Engineer: The target is an HTH domain-containing protein from a Candidatus Bathyarchaeota archaeon: MSKRKKLEAKILSLFSQVDKPLTLAETSQRLGESQKDVYKALRHLFEKGKTYTVEGRRYKLSSSNSGGT

The starting minibinder is: SEEEPPESFRRLIRLQEQSKEPEIRKLARKVRKGKKVSERELRRVARIVRGLSPNAKRFMAIAAFMYAPDPAVLEAVLEELAKQ

Structure prediction before any mutation:
């Protein structure tokens, strides 16, 4: 698994554990990853339909009955 | 099927390509074609979008997320959209 895909998996796992959308800074801080890397990963996840942006500032999992994995 | 946000954003792009605002139509076309969008253009169009519909604002926020050269520019654009 590439480094980018590993980071994407960490983001998805984090988002499944929280109840609210997180900012870029909050996501970066919780994962211990740079904001540049998280930003790129969030962009790719958004293009794949795995996450979405709330008000262009916060991010969370795409709603697909939320309980699914 | 369920890989939705690229499809949802593509719908927003198509909607904004038919915007009454020429600047928004031009930006939407650039986004669809994967062309470069400068920080200056993002900021300029954000000022136009600020007074428009929620769909236009959502398009602009997502375009900024996709094209800002760094997170600081993204935040500046989002602050512009939030101004009254």
């Amino acid at each position: 698994m590439s480094k980018r895909k590993k980071l994407e998996a960490k983001i998805l796992s984090l988002f499944s554990q929280v109840d609210k959308p997180l900012t870029l800074a909050e996501t970066s801080q919780r994962l211990g990853e740079s904001q540049k890397d998280v930003y790129k990963a969030l962009r790719h996840l958004f293009e794949k339909g795995k996450t979405y942006t709330v008000e262009g500032r916060r991010y969370k999992l795409s709603s697909s009955n939320s309980g699914g994995t | 099927s369920e890989e939705e946000p690229p499809e949802s954003f593509r719908r927003l792009i198509r909607l904004q390509e038919q915007s009454k605002e020429p600047e928004i139509r031009k930006l939407a076309r650039k986004v669809r074609k994967g062309k470069k969008v400068s920080e200056r253009e993002l900021r300029r169009v954000a000022r136009i979008v600020r007074g428009l519909s929620p769909n236009a604002k959502r398009f602009m926020a997502i375009a900024a997320f996709m094209y800002a050269p760094d997170p600081a520019v993204l935040e500046a654009v989002l602050e512009e959209l939030a101004k009254q």

Analyst: Every structure and outcome here comes from computational prediction, not from laboratory measurement.

Engineer: The first trial makes P6R and A82E in the binder. Pro6, in helix 1, rests on target Gly49, while Ala82, in helix 5, has no stable contact. What happens?

Analyst: The pair is predicted to bind much more tightly and becomes the running best. Arg6 still meets target Gly49, and Glu82 forms a salt bridge with target Arg57. That charge pairing probably helps, though neither mutation is tested alone.

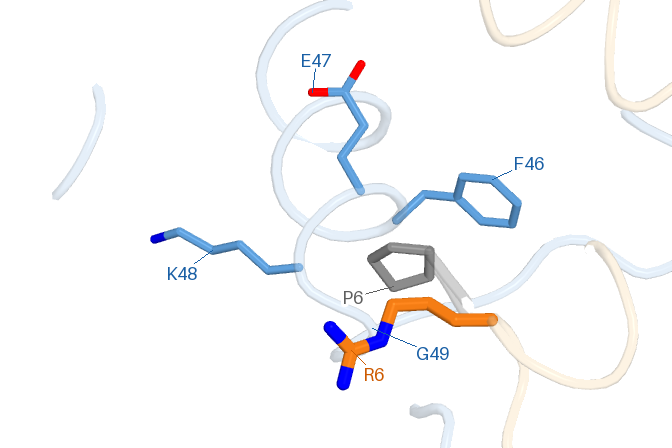
P6R near target Phe46 to Gly49, with the old side chain gray, the new one orange and target residues blue. Only one of the repeated predictions is pictured each time, with dashes for its possible hydrogen bonds; the text counts only contacts that most of the models share.

Engineer: What about F9L and M66E? Both old residues lie against target Phe46, and the Met66 backbone hydrogen-bonds to target Arg43.

Analyst: They are predicted to weaken binding greatly. No reliable placement emerges, perhaps because a smaller side chain and a charged one cover the target's aromatic ring poorly.

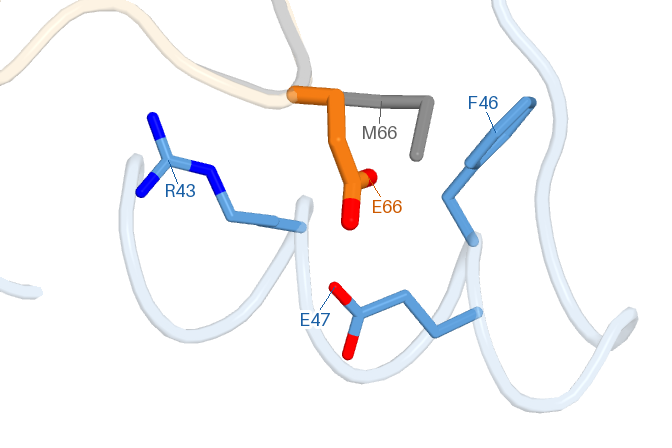
M66E, overlaid on the earlier pose, beside target Arg43, Phe46 and Glu47.

Engineer: E2M and E4M change the binder's N-terminal loop, where Glu2 grazes target Ser64 and Glu4 has no consistent partner.

Analyst: This variant is predicted to bind far worse. Met4 reaches target Ser64 and Met2 holds on to nothing, which leaves the large loss unexplained.

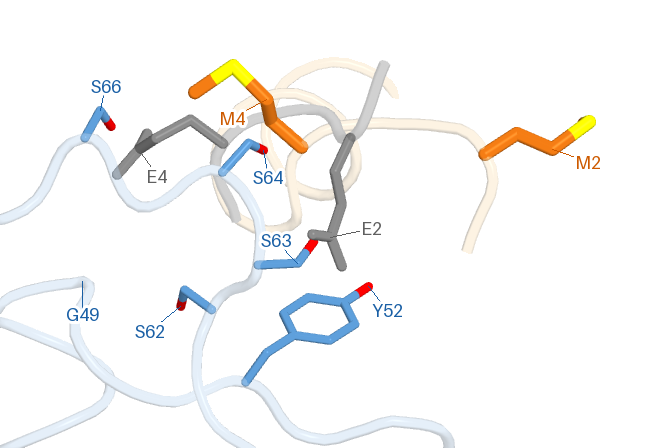
E4M and E2M with target Tyr52, Ser62 and Ser64.

Engineer: And P71I with E82R, in helix 5? Pro71 sits against target Leu24 and Tyr39, and Glu82 pairs with target Arg57.

Analyst: Binding is predicted to weaken. Ile71 keeps those partners and adds target Gln35, but binder Ala68 loses a backbone hydrogen bond to target Tyr39. Arg82 puts positive charge beside target Arg57, so repulsion may contribute.

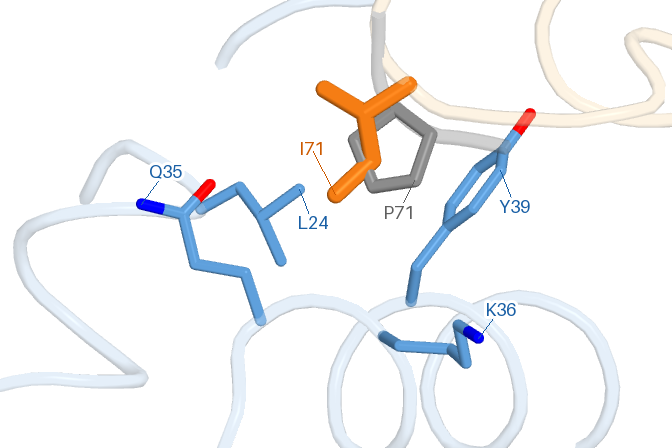
P71I among target Leu24, Gln35, Lys36 and Tyr39.

Engineer: Next are F65A and A68M. Phe65, in helix 4, nestles among target Tyr39, Leu42, Arg43, Phe46, Thr53 and Tyr59. Its backbone, like that of loop residue Ala68, hydrogen-bonds to target Tyr39 and Arg43.

Analyst: The design is predicted to bind much more weakly, with no dependable pose. Alanine probably leaves the ring's pocket empty, though methionine may also hurt.

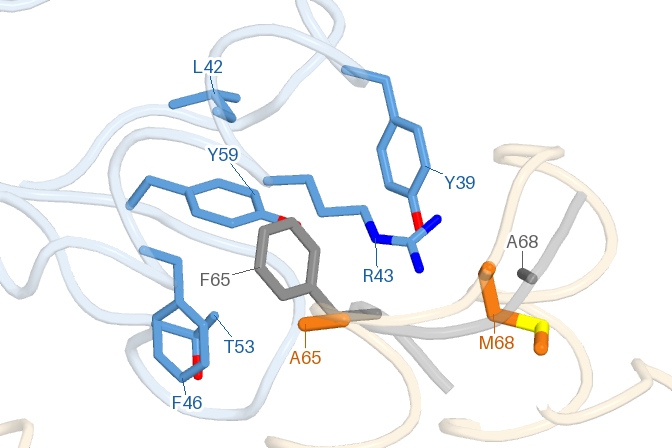
F65A and A68M with target Tyr39, Arg43, Phe46 and Tyr59.

Engineer: How do P5I and E75A fare? Pro5 touches target Tyr52 and Ser62, while Glu75, in helix 5, makes a salt bridge with target Arg57.

Analyst: Together they are predicted to weaken binding sharply, and the placement becomes uncertain. Alanine cannot keep the salt bridge, but that cost is inseparable from replacing the proline.

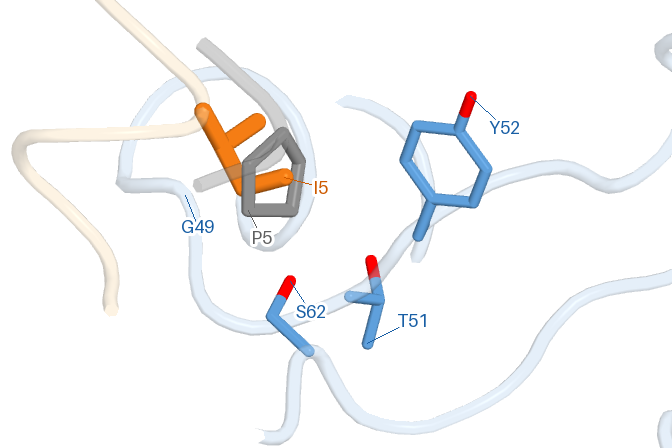
P5I near target Gly49, Thr51, Tyr52 and Ser62.

Engineer: Now I62Q, E75D and E82F. Ile62, in helix 4, leans on target Phe46, and both glutamates pair with target Arg57.

Analyst: The trio is predicted to bind far worse. Gln62 stays on target Phe46 and hydrogen-bonds to Thr53, but Asp75 and Phe82 only brush target Gln35 and Glu55, respectively. Losing both salt bridges is the likely cause. Aspartate keeps the charge but may lack the reach.

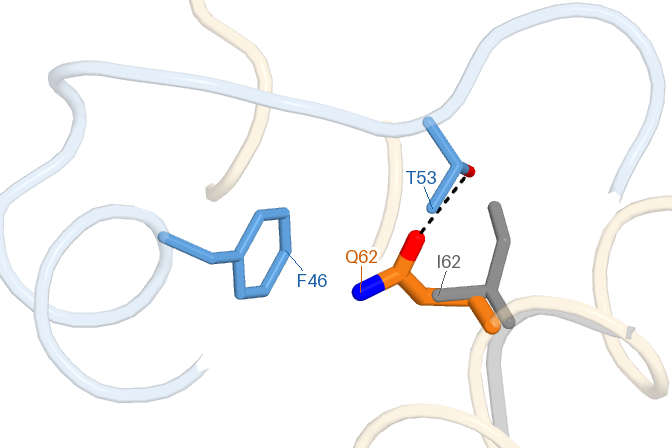
I62Q beside target Phe46 and Thr53.

Engineer: What of Y67Q and E82Q? Tyr67, in helix 4, skims target Arg43, and Glu82 has its bridge to target Arg57.

Analyst: This pair is predicted to bind more weakly. Gln67 still skims target Arg43, and Gln82 hardly reaches target Arg57. Glutamine is about glutamate's size but neutral, suggesting that the charge matters.

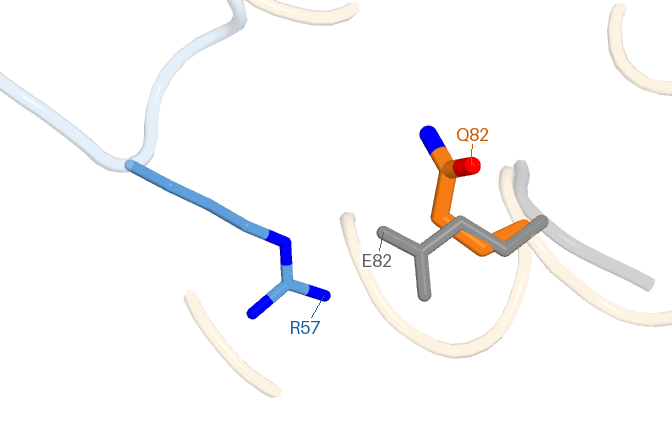
E82Q beside target Arg57.

Engineer: L78W comes with E82Y. Leu78, in helix 5, lies over target Gly56 and Arg57, the partner of binder Glu82.

Analyst: These mutations are predicted to weaken binding. Trp78 keeps contact with target Arg57 and hydrogen-bonds to the backbone of target Glu55, a residue Tyr82 just grazes. The new bond apparently cannot replace the salt bridge.

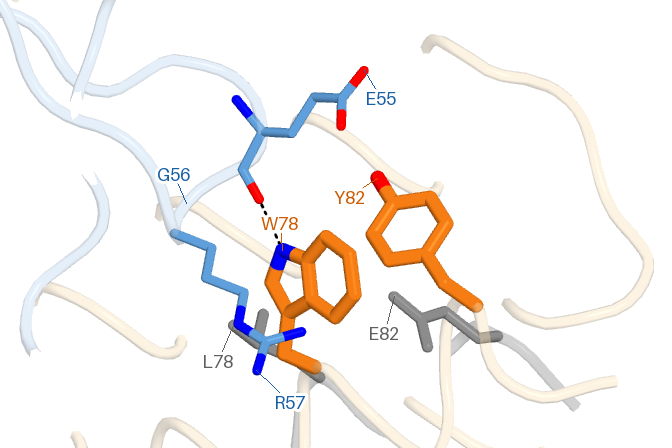
L78W and E82Y with target Glu55, Gly56 and Arg57.

Engineer: Suppose P5I is paired with A68V. Pro5 contacts target Tyr52 and Ser62, and Ala68 bonds through its backbone to target Tyr39 and Arg43.

Analyst: That is predicted to bind much worse, with no trustworthy pose. Both P5I variants fare badly, so isoleucine may fit poorly, though branched valine could also strain its loop.

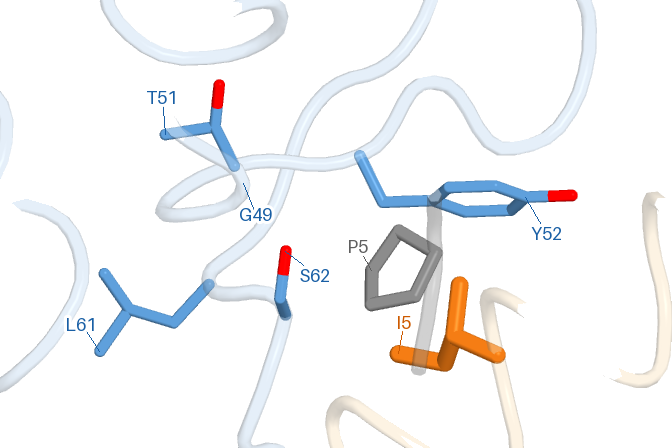
P5I with target Tyr52, Leu61 and Ser62.

Engineer: And E2N with L74Q? Glu2 lightly touches target Ser64, and Leu74, in helix 5, rests on target Tyr39.

Analyst: Predicted binding weakens greatly. Asn2 grazes target Ser64 and Ser66. Gln74 adds hydrogen bonds to target Tyr59 and the Gly56 backbone, while binder Leu78 loses that glycine. The bonds may not repay the cost of taking an amide out of water.

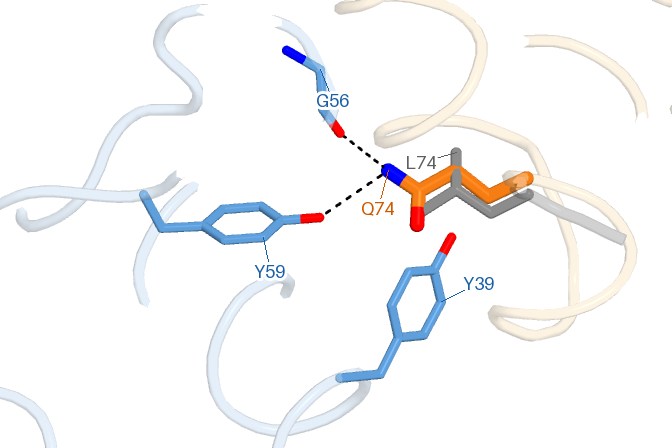
L74Q among target Tyr39, Gly56 and Tyr59.

Engineer: This trial combines E2N, E4V and P5S. Glu2 brushes target Ser64, Glu4 lacks a steady partner, and Pro5 meets target Tyr52 and Ser62.

Analyst: They are predicted to strengthen binding, and all three join the running best. Asn2 hydrogen-bonds to target Glu55, Val4 pairs backbone to backbone with target Thr53, and Ser5 stays on target Tyr52. Binder Glu3 gains a salt bridge to target Lys60. Removing the rigid proline may let the loop lie along the target's strand.

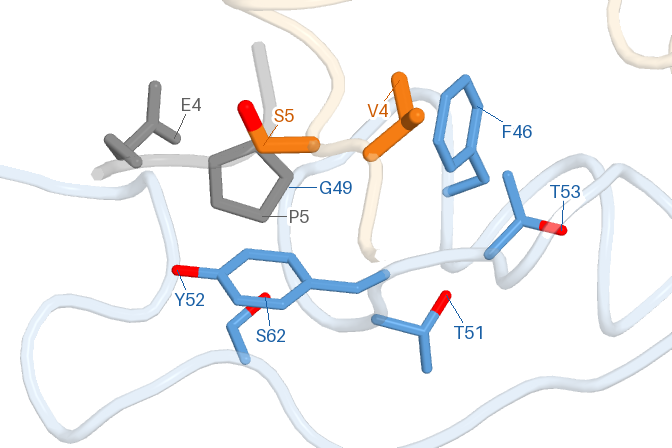
P5S and E4V with target Tyr52, Thr53 and Ser62.

Engineer: What about I62N and A68G? Ile62 now touches target Phe46 and Thr53, and the Ala68 backbone bonds to target Arg43.

Analyst: This design is predicted to bind better, making it the running best. Asn62 hydrogen-bonds to target Thr53, and Gly68 keeps the backbone bond. Glutamine also reached that threonine, in a variant lacking two salt bridges, so a polar group may suit the site. Glycine's flexibility could contribute too.

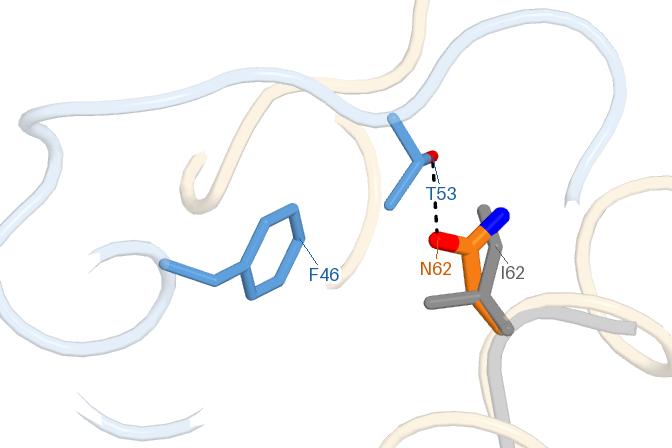
I62N beside target Phe46 and Thr53.

Engineer: Next come N2I, S5E and G68Y. Asn2 bonds to target Glu55, Ser5 touches target Tyr52, and Gly68 bonds to target Arg43.

Analyst: The result is predicted to bind far more weakly and has no reliable pose. Isoleucine lacks a hydrogen-bonding side chain and tyrosine may crowd its loop, but the cause is uncertain.

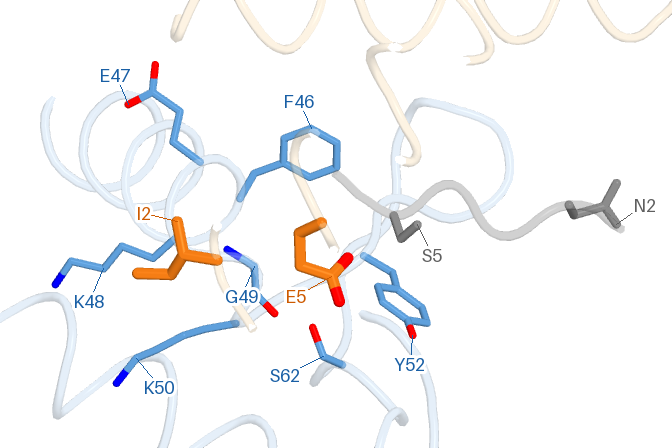
S5E and N2I, overlaid on the earlier pose, with target Gly49, Tyr52 and Ser62.

Engineer: R6L and E17L are both in helix 1. Arg6 touches target Gly49 and hydrogen-bonds to the backbone of target Glu47 and Lys48. Glu17 has no regular contact.

Analyst: Predicted binding is essentially unchanged, so the running best stays. Leu6 settles against target Phe46 and Glu47, perhaps trading hydrogen bonds for comparable packing. Leu17 remains unengaged.

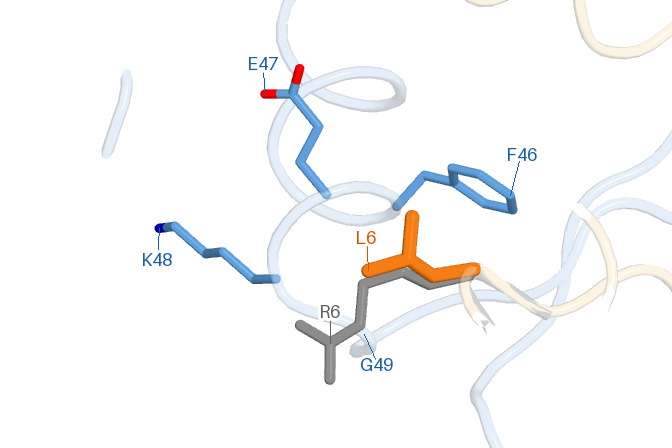
R6L near target Phe46 to Gly49.

Engineer: How about E3F and F65V? Glu3 touches target Tyr52 and pairs with target Lys60, while Phe65 fills the pocket around target Tyr39 and Phe46.

Analyst: They are predicted to weaken binding severely, leaving the pose unresolved. Phenylalanine cannot make the salt bridge, and valine is probably too small for the pocket.

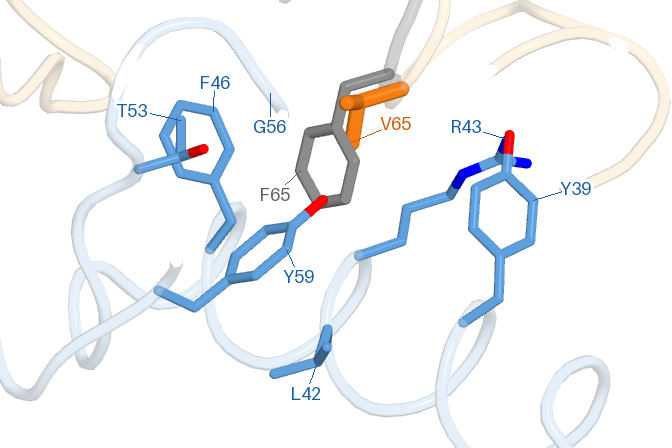
F65V among target Tyr39, Leu42, Phe46 and Tyr59.

Engineer: F65R changes that same pocket residue, and L78A shortens the leucine lying on target Gly56 and Arg57.

Analyst: This variant is predicted to bind much worse. Arg65 keeps a backbone bond to target Tyr39 but leaves the pocket for target Arg57, which Ala78 scarcely touches. Lost hydrophobic packing is the likely reason.

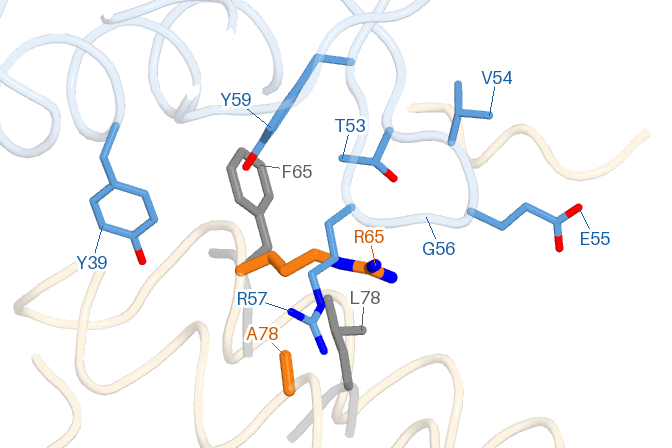
F65R and L78A with target Tyr39, Gly56, Arg57 and Tyr59.

Engineer: N2E and R6P restore two starting residues. Asn2 bonds to target Glu55, and Arg6 to the backbone of target Glu47 and Lys48.

Analyst: The design is predicted to bind about equally well, and neither mutation is kept. Glu2 retains the backbone pairing with target Glu55, and Pro6 rests on target Phe46, Gly49 and Tyr52. The lost side-chain hydrogen bonds seem dispensable.

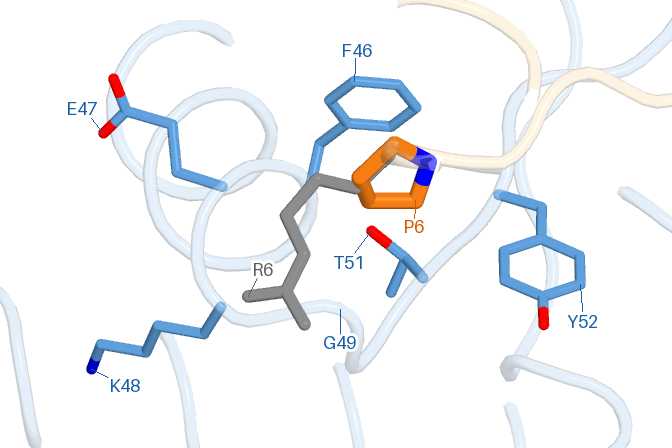
R6P near target Phe46, Gly49 and Tyr52.

Engineer: And N2V with G68P? Asn2 bonds to target Glu55, and the Gly68 backbone to target Arg43.

Analyst: Binding is predicted to weaken greatly. Val2 keeps the backbone pairing, but Pro68 only grazes target Tyr39, and both it and binder Phe65 lack the backbone bonds to target Arg43. Proline probably distorts the turn after helix 4.

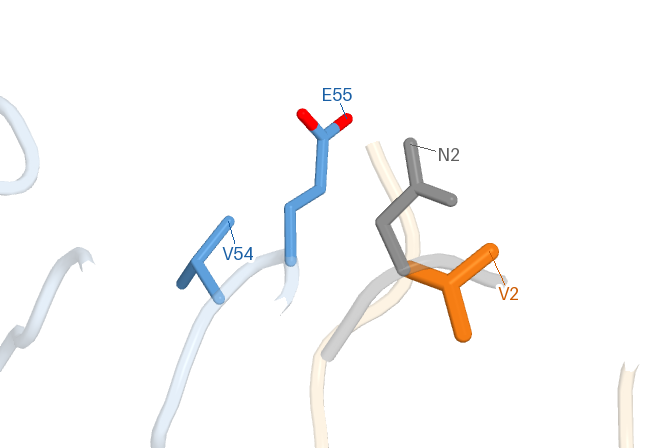
N2V beside target Val54 and Glu55.

Engineer: Which design is best overall?

Analyst: The one carrying E2N, E4V, P5S, P6R, I62N, A68G and A82E, predicted to bind far more tightly than the start: SNEVSRESFRRLIRLQEQSKEPEIRKLARKVRKGKKVSERELRRVARIVRGLSPNAKRFMANAAFMYGPDPAVLEAVLEELEKQ

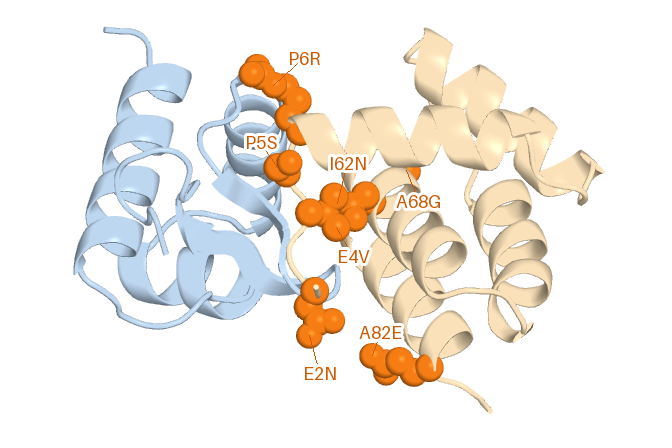
The final complex, with the target pale blue, the binder pale orange and changed side chains as orange spheres.

Engineer: What does this target want from a binder?

Analyst: The predictions favor Phe65 in the pocket around target Tyr39 and Phe46, supported by hydrophobic Phe9, Met66 and Leu78. They favor glutamates at binder positions 75 and 82 for target Arg57, a small residue at 68 that preserves backbone bonds to target Arg43, and an N-terminal loop pairing with target Thr53 and Glu55. Binder Asn62 suits target Thr53, while binder positions 2 and 6 allow some variety.

They disfavor shrinking or charging binder position 65, removing either helix 5 salt bridge, bulk or proline at 68, isoleucine at 5 and glutamine at 74. Because every trial combines mutations, each of these preferences remains an inference.